# Side-chain edits at a nanobody interface with a bacterial MPN domain

The target was an MPN domain-containing protein from Bacillota: MASGTTCGAPCSPRAAEPVRPYGRGGPDVSAQRRLVIGRRLLQQVLEHCLEEKPLEACGILAGKQGVVTSAFATDNARRSTVLYEVDPEQQGEALRRIAERGEELLGIYHSHPKAPAVPSQSDIAQAVHYPDAIRLIVSLDGPTEVGAFRIADGRVEEVPLQVLERLGGDFCDLRGWRG

The starting binder was a nanobody, numbered sequentially along its chain: QVQLVESGGGLVQPGGSLRLSCAASGSNFRYRSMGWYRQAPGKQRELVAHITSGGKAEYADSVKGRFTISRDNAKNTVYLQMNSLKPEDTAVYYCNEEFRIWTPSGSYLGSFYGSWGQGTQVTVSS

Predicted structure:
Amino acid sequence: MASGTTCGAPCSPRAAEPVRPYGRGGPDVSAQRRLVIGRRLLQQVLEHCLEEKPLEACGILAGKQGVVTSAFATDNARRSTVLYEVDPEQQGEALRRIAERGEELLGIYHSHPKAPAVPSQSDIAQAVHYPDAIRLIVSLDGPTEVGAFRIADGRVEEVPLQVLERLGGDFCDLRGWRG
Amino acid sequence: QVQLVESGGGLVQPGGSLRLSCAASGSNFRYRSMGWYRQAPGKQRELVAHITSGGKAEYADSVKGRFTISRDNAKNTVYLQMNSLKPEDTAVYYCNEEFRIWTPSGSYLGSFYGSWGQGTQVTVSS
């Protein structure tokens, strides 16, 4: 299977400093406070989440300045209906490919098969490990919901999510990958 | 990717009935929301009926009371029972998966579709 090797790119510089709404000067940084994803790529993420139901699915979102340009489907190391953990080996491989692509880690997605698309208490507790990563949460409990959140210091802030019809992106399936 | 095959179309007189079938291949069909759509010559494809994974159905106003959508998860199949057919029901009928996406606050983000098949022709003519 050679599909995973096509996603490589070189490492990019550190992400810009945290930004504030208007009144602080400098370039327009509102795009860094939102998550932008192409319709086709989001659909592939949703398909991954449906494939794993009733288990929670998870994966990694990469791109630049809040614009998702790749998604990496991973195994859920917890193999649980109510908890998730991105498989540590697959996380490492995703980060390597993100660097090779010149992208940055933008977020971590996971699904709630039987809960709303908002962070759970366990999601909030887990977020201490990646406080800058946006959490994209997919609920498959009734109508499909998708929410994006930043979680820092136990606080949850909803991040605007924008879906664009013509934005491209690469879906990389790392499930089953071993280094 | 889910592959869908429509069948059951044909020529029928006004007032007649047909039952369309949509055979789906792929895992976890029971969790997928499915719809029937139609496209008449020169018109855009339109929703006819939709059924959630839990079996809740909705219908276009033009077919309410005449058409019934149902699903059989053991057979990975969605059905459209069409009664009291009218000439204006003439169209190619398609089934597809429809992902309707909302934010948790209730804002609508759009509908996403699987791949469209060839469809099945329904012709209502005397």

## The site

The site comprised a target helix bearing Arg39 to Glu51, the loop after it, and a neighbouring stretch around Thr144 and Val146. Along the helix, the nanobody's CDR3 placed Phe99 against Leu46 and Leu50, and Phe112 against Arg39, Leu42 and Gln43. Binder Ile101 lay between the helix and that stretch, with which Trp102 paired backbone to backbone. From CDR1, Asn28 hydrogen-bonded to the target backbone at the helix's end, Tyr31 rested on Lys53, and Arg32 formed a salt bridge with Glu47.

All structures and binding effects described here were computed, not measured. Each design was built on the running best and compared with it.

## CDR3 and CDR1 along the helix

The Phe99Pro + Tyr113Asn variant looked like a far worse binder than the starting design, and the prediction gave it no reliable placement. Binder Phe99 had covered target Leu46 and Leu50, while Tyr113 had hydrogen-bonded to Gln43 through its backbone. Proline offers less nonpolar surface and constrains the chain, which may have disturbed CDR3, although the edits were not separated.

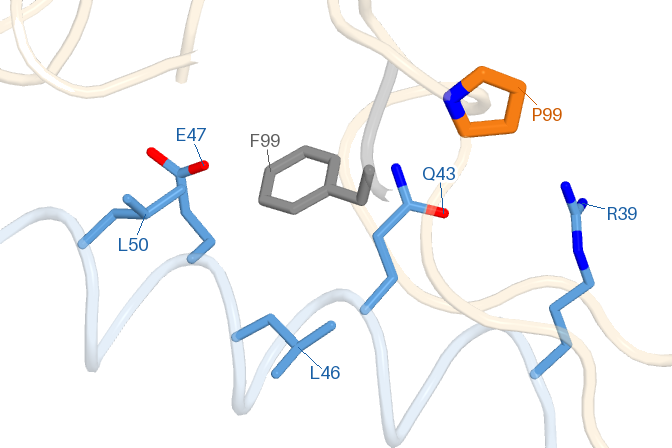
Phe99Pro laid onto the earlier pose near target Leu46 and Leu50, with the old side chain gray, the new one orange and target residues blue. Throughout, dashed lines are the polar contacts of just the one model drawn; some don't hold up in repeat predictions, and the text doesn't count them.

For Gly114Arg, the model expected binding to fall steeply. Binder Gly114 had only grazed target Gln43, and the variant could not be positioned with confidence. Since little contact was at stake, the position probably needed glycine's small size or backbone freedom.

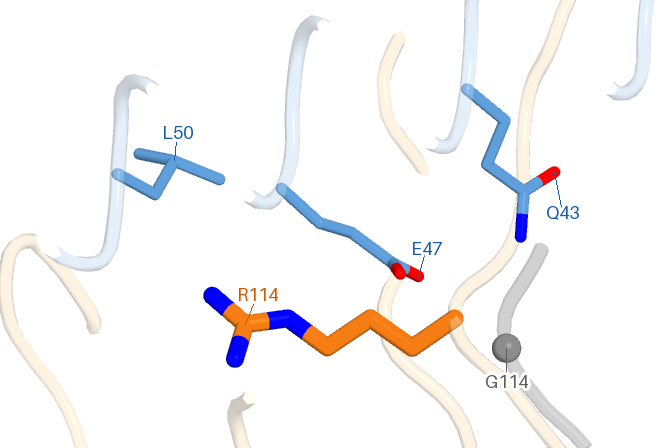
Gly114Arg with target Gln43, Glu47 and Leu50.

With Tyr31Phe + Phe112Tyr, the binder's predicted hold on the target was looser. Binder Phe31 still rested on target Lys53, although Asn28 lost its hydrogen bond to that residue's backbone. Tyr112 kept target Arg39 but exchanged Leu42 and Gln43 for Val163, suggesting that the added hydroxyl had displaced the ring. Either edit could have contributed.

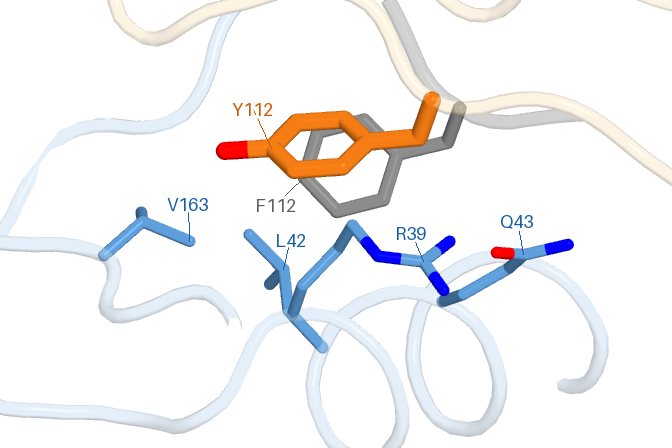
Phe112Tyr with target Arg39, Leu42, Gln43 and Val163.

Swapped into the running best, Leu109Lys + Ser111Leu severely impaired predicted binding. Binder Leu109 had brushed target Val146 and Leu161, a nonpolar setting ill suited to lysine, and the Ser111 backbone had hydrogen-bonded to Arg39. Neither replacement kept a lasting contact. The nanobody shifted, bringing its Thr52 against target Gly142 and Pro143 and breaking the hydrogen bonds from its Asn28.

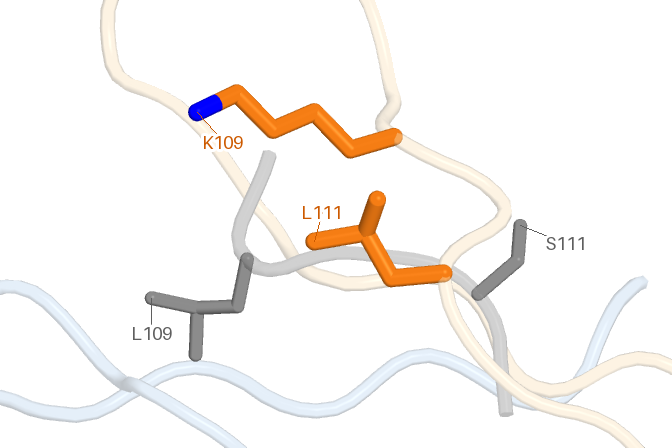
Leu109Lys + Ser111Leu, with the old binder laid onto the new pose and no target residue near enough to draw.

The Arg32Val + Phe112Tyr variant looked, in prediction, like neither a better nor a worse binder than the running best. Binder Val32 could not replace the salt bridge to target Glu47, while Tyr112 kept the phenylalanine's contacts and added Leu46. In a shifted pose, binder Asn28 left the helix's end for target Gly142, Ile101 reached Glu145, and Ser105 hydrogen-bonded to Glu158. These gains may have offset the losses. The edits were not retained.

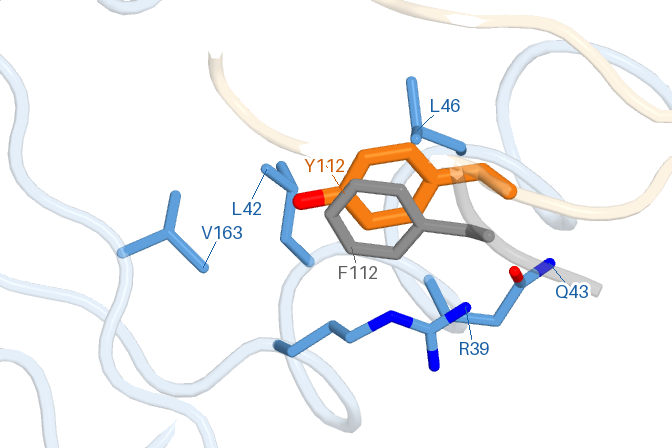
Phe112Tyr with target Arg39, Leu42, Gln43 and Leu46.

For Glu97Met + Phe112Trp, binding was expected to drop sharply, and no dependable pose emerged. Methionine removed the binder's negative charge near target Glu47, in principle a relief. The larger indole at 112 may have crowded target Arg39, Leu42 and Gln43, but binder Glu97 may also have supported the nanobody's own structure.

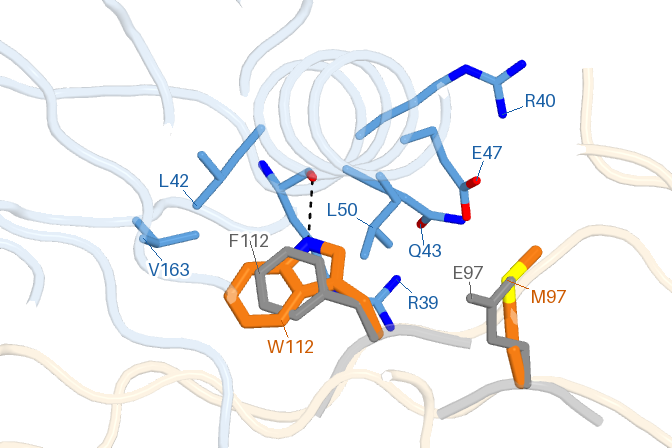
Glu97Met + Phe112Trp with target Arg39, Leu42, Gln43 and Glu47.

Trp102Pro + Phe112Trp left the predicted hold far looser, again without a trustworthy placement. Binder Trp102 had paired with the backbone of target Thr144 and Val146, and proline lacks the amide hydrogen needed for full pairing. This was a plausible cause, though the accompanying tryptophan at 112 prevented a firm attribution.

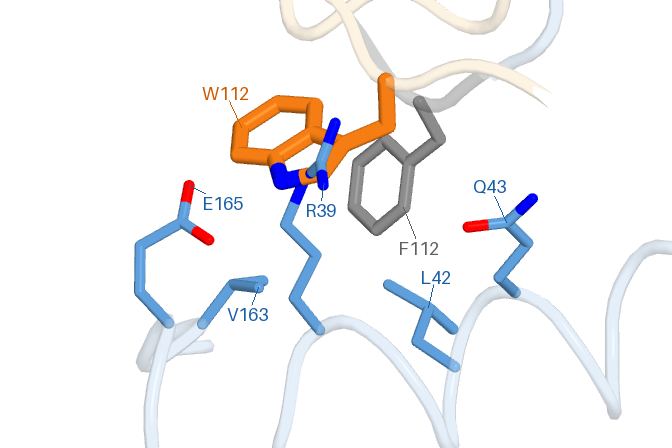
Phe112Trp laid onto the earlier pose near target Arg39, Leu42, Gln43 and Val163.

Introducing Phe112Tyr + Gly114Glu greatly weakened modelled binding and left the pose uncertain. Tyrosine at binder position 112 had been accommodated against the helix before, so suspicion fell on the glutamate beside target Gln43. Both charges had now fared badly at 114, pointing to size or backbone geometry more than to the sign of the charge.

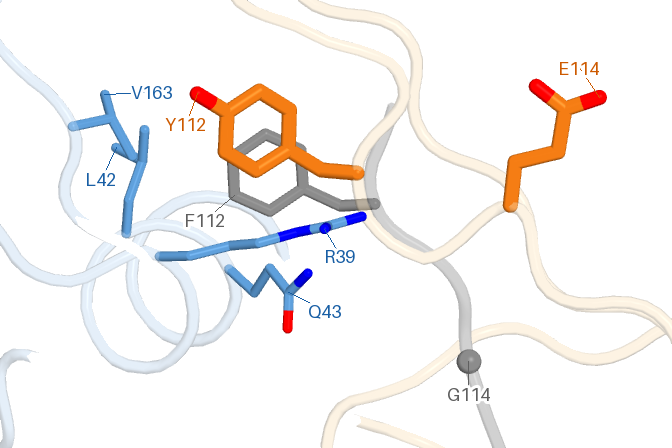
Phe112Tyr + Gly114Glu with target Arg39, Leu42 and Gln43.

## CDR3 between the helix and the strands

The Phe99Leu variant looked like a better binder in prediction and became the running best. Binder Leu99 kept target Leu46 and traded close contact with Leu50 for Thr144. Binder Phe112 also reached Leu46, while Pro104 lost target Val118. A smaller, branched side chain apparently preserved the hydrophobic contact while letting CDR3 settle more closely around Leu46.

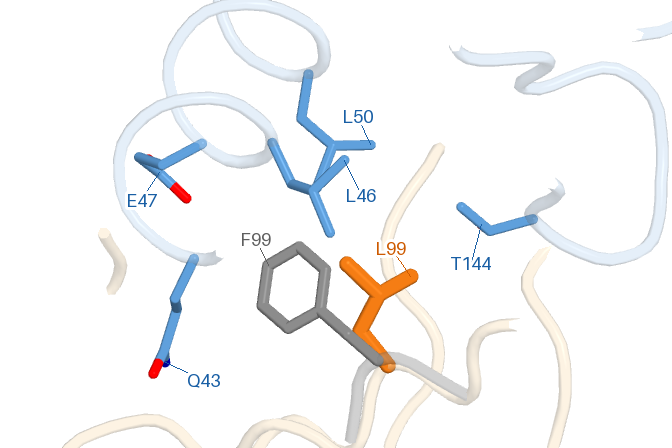
Phe99Leu with target Leu46, Leu50 and Thr144.

For Ser111Thr + Phe112Leu, the model expected a large fall in binding. Binder Thr111 preserved the backbone hydrogen bond to target Arg39. Leu112, however, touched only Arg39 and Gln43, losing Leu42 and Leu46, and binder Ile101 lost target Thr144. The likelier cause was that leucine could not span the nonpolar surface the ring had covered, though it was not tested alone.

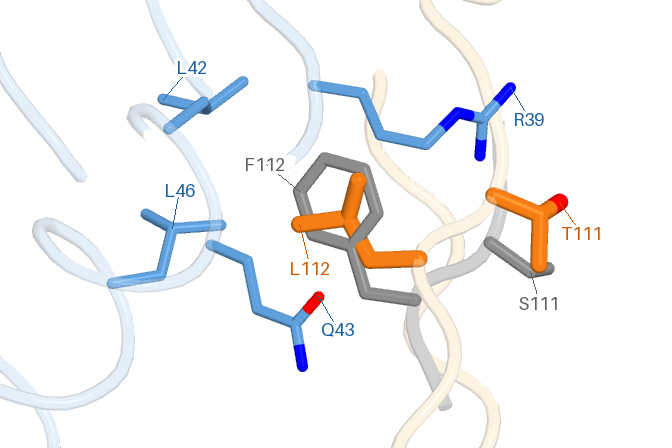
Ser111Thr + Phe112Leu with target Arg39, Leu42, Gln43 and Leu46.

Tyr31Phe + Ile101Val tightened the predicted hold, and both edits were carried forward. Binder Phe31 gave up the tyrosine's contacts with target Lys53 and Pro54. The shorter Val101 left target Leu46 and lay along Thr144, Glu145 and Val146. Binder Pro104, Ser105 and Leu109 engaged target Val118, Glu158 and Leu161, respectively, while Leu99 lost Leu46. Both the salt bridge and the repulsion at target Glu47 disappeared. Contact thus moved from helix to strands, though neither edit could be credited alone.

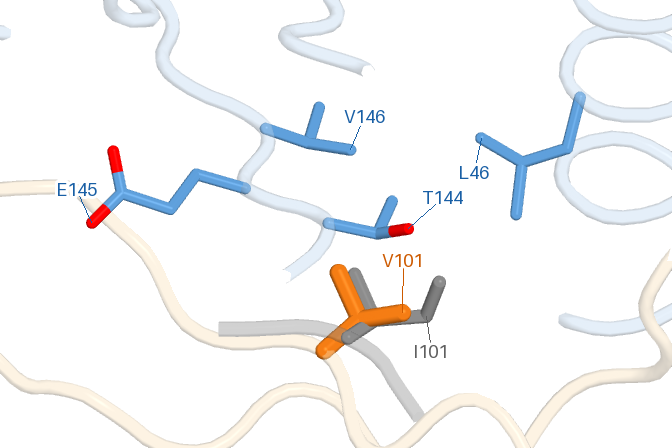
Ile101Val with target Leu46, Thr144, Glu145 and Val146.

Swapped into this running best, the reversion Leu99Phe impaired predicted binding. Binder Leu99 had been only lightly touching target Leu50 and Thr144, whereas the ring packed against Thr144, so the contacts did not explain the loss. Leucine had nevertheless been favored over phenylalanine in two backgrounds.

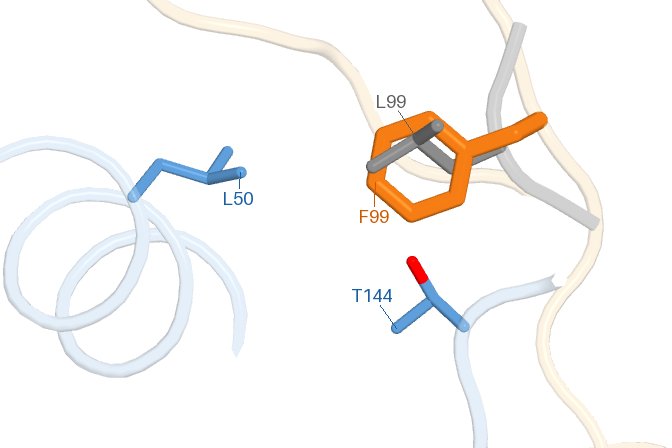
Leu99Phe with target Leu50 and Thr144.

The Val101Thr variant was modelled as a worse binder than the running best. Binder Thr101 kept target Thr144 and Val146 but lost Glu145. Binder Trp102 regained a backbone hydrogen bond to Thr144, while Arg32 came near the like-charged target Lys53. Because threonine resembles valine in shape, the cost plausibly came from putting a hydroxyl where a methyl had packed.

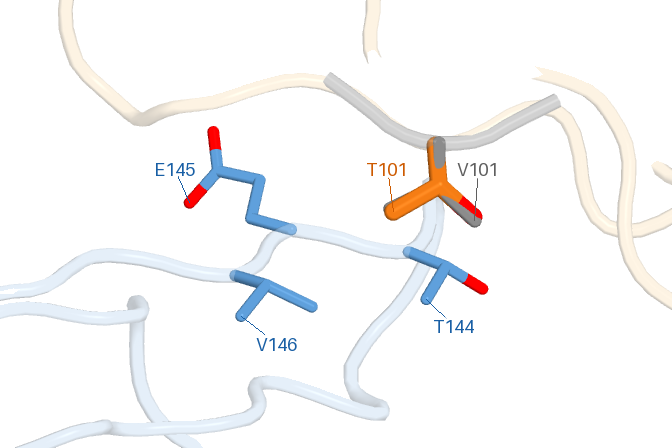
Val101Thr with target Thr144, Glu145 and Val146.

For Leu109Ala + Ser111Tyr, binding was predicted to fall heavily, and no convincing arrangement was found. Binder Leu109 had by then been lying against target Leu161 and Val163, which alanine would struggle to reach. Tyrosine added bulk where binder Ser111 had just skimmed target Arg39. Lost packing, crowding or both could have been responsible.

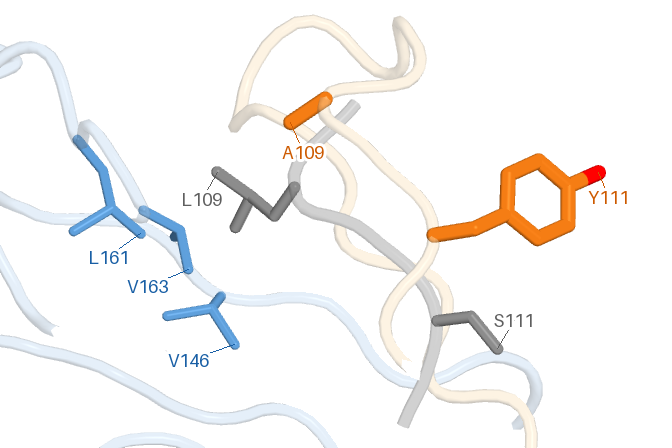
Leu109Ala + Ser111Tyr with target Val146, Leu161 and Val163.

## The flanking loops and the helix face

With Phe31Tyr + Gly54Arg, the predicted hold was tighter, and this design became the running best. Neither old residue had made a steady contact. The restored binder Tyr31 rested on target Lys53, and Arg54 in CDR2 formed a salt bridge with target Asp141. The pose shifted: binder Asn28 again hydrogen-bonded to the helix's end and Gln1 bonded to target Glu47, while contacts with target Val118, Glu145 and Glu158 were lost. The new charge pair was an appealing explanation, but it was not isolated from the tyrosine.

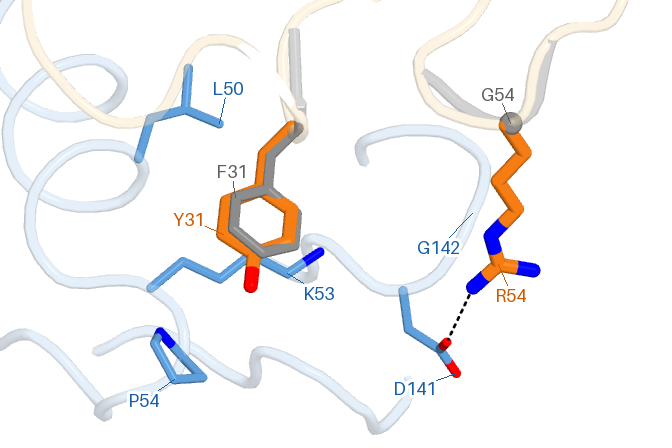
Phe31Tyr + Gly54Arg, with the old binder laid onto the new pose, near target Lys53, Pro54 and Asp141.

Introducing Asn28His + Arg100Ser impaired modelled binding. Binder position 100 only grazed target Thr144 in either form. His28, however, made no lasting contact where asparagine's compact amide had bonded to the backbone of target Leu50, Glu51 and Lys53. The nanobody moved toward the strands, losing its Gln1, Tyr31 and Arg32 contacts. This implicated position 28, without excluding a structural role for Arg100.

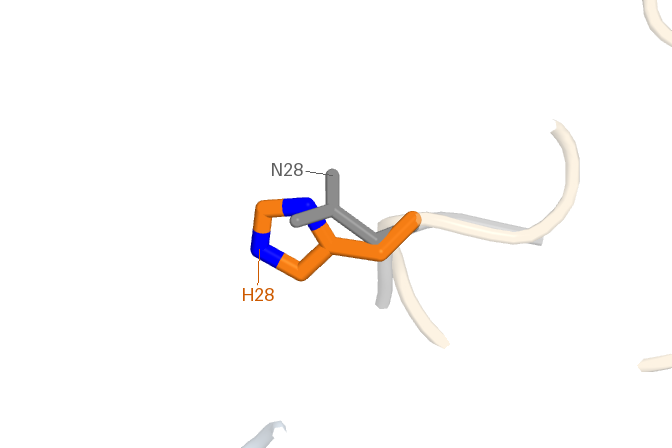
Asn28His, with the old binder laid onto the new pose and no target residue near enough to draw.

The Arg32His + Phe112Asp variant looked like a far worse binder in prediction and could not be placed reliably. Histidine, shorter and mostly neutral, was a poor substitute in the salt bridge to target Glu47. That bridge had been lost before without a net penalty, so the likelier problem was a carboxylate replacing the binder's ring against target Leu42 and Leu46.

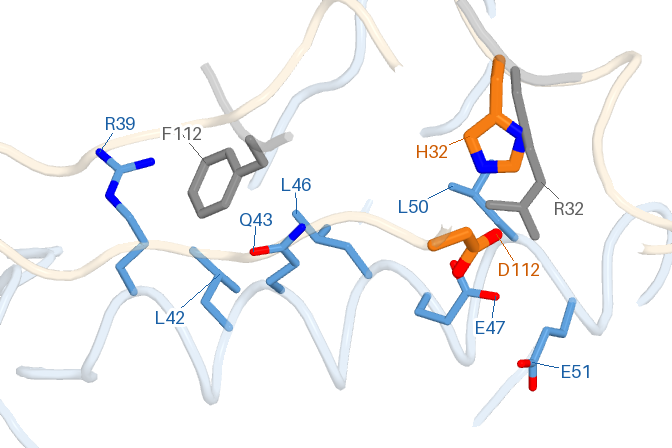
Arg32His + Phe112Asp laid onto the earlier pose near target Leu42, Leu46 and Glu47.

## The complex as a whole

The best design overall differed from the start by Gly54Arg + Phe99Leu + Ile101Val, with Tyr31 restored. Its interface was modelled with confidence, and it was predicted to bind far better than the starting nanobody.

Its sequence was: QVQLVESGGGLVQPGGSLRLSCAASGSNFRYRSMGWYRQAPGKQRELVAHITSRGKAEYADSVKGRFTISRDNAKNTVYLQMNSLKPEDTAVYYCNEELRVWTPSGSYLGSFYGSWGQGTQVTVSS

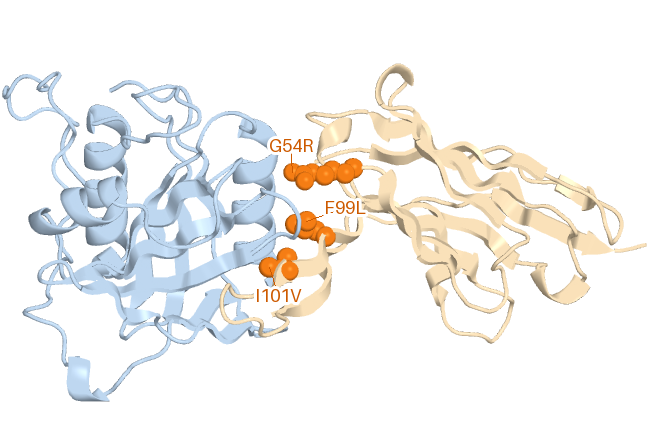
The whole final complex, with the target pale blue, the binder pale orange and side chains that differ from the start as orange spheres.

## What the target asks of a binder

The predictions favored a mainly nonpolar CDR3 with closely matched side-chain sizes. These were leucine at binder position 99 against target Leu46 and Thr144, a small hydrophobe such as valine at 101 against Thr144 and Val146, and phenylalanine at 112 across Arg39, Leu42, Gln43 and Leu46. Tyrosine at 112 was tolerated in one combination. Backbone hydrogen bonds completed this core, from binder Trp102 to target Thr144 and Val146, and from binder residues 109, 111 and 113 to Arg39 and Gln43.

At the edges, the best predicted arrangement had binder Asn28 at the helix's end, Tyr31 on target Lys53, and Arg54 paired with target Asp141. Binder Arg32 also paired with target Glu47, but that bridge appeared dispensable when other contacts compensated.

The clearest things to avoid, according to the predictions, were phenylalanine at 99, threonine at 101 and a large, charged replacement for Gly114. Paired edits also argued, less directly, against proline at 99 or 102, against tryptophan, leucine or aspartate at 112, against histidine at 28, and against losing Leu109 while enlarging Ser111.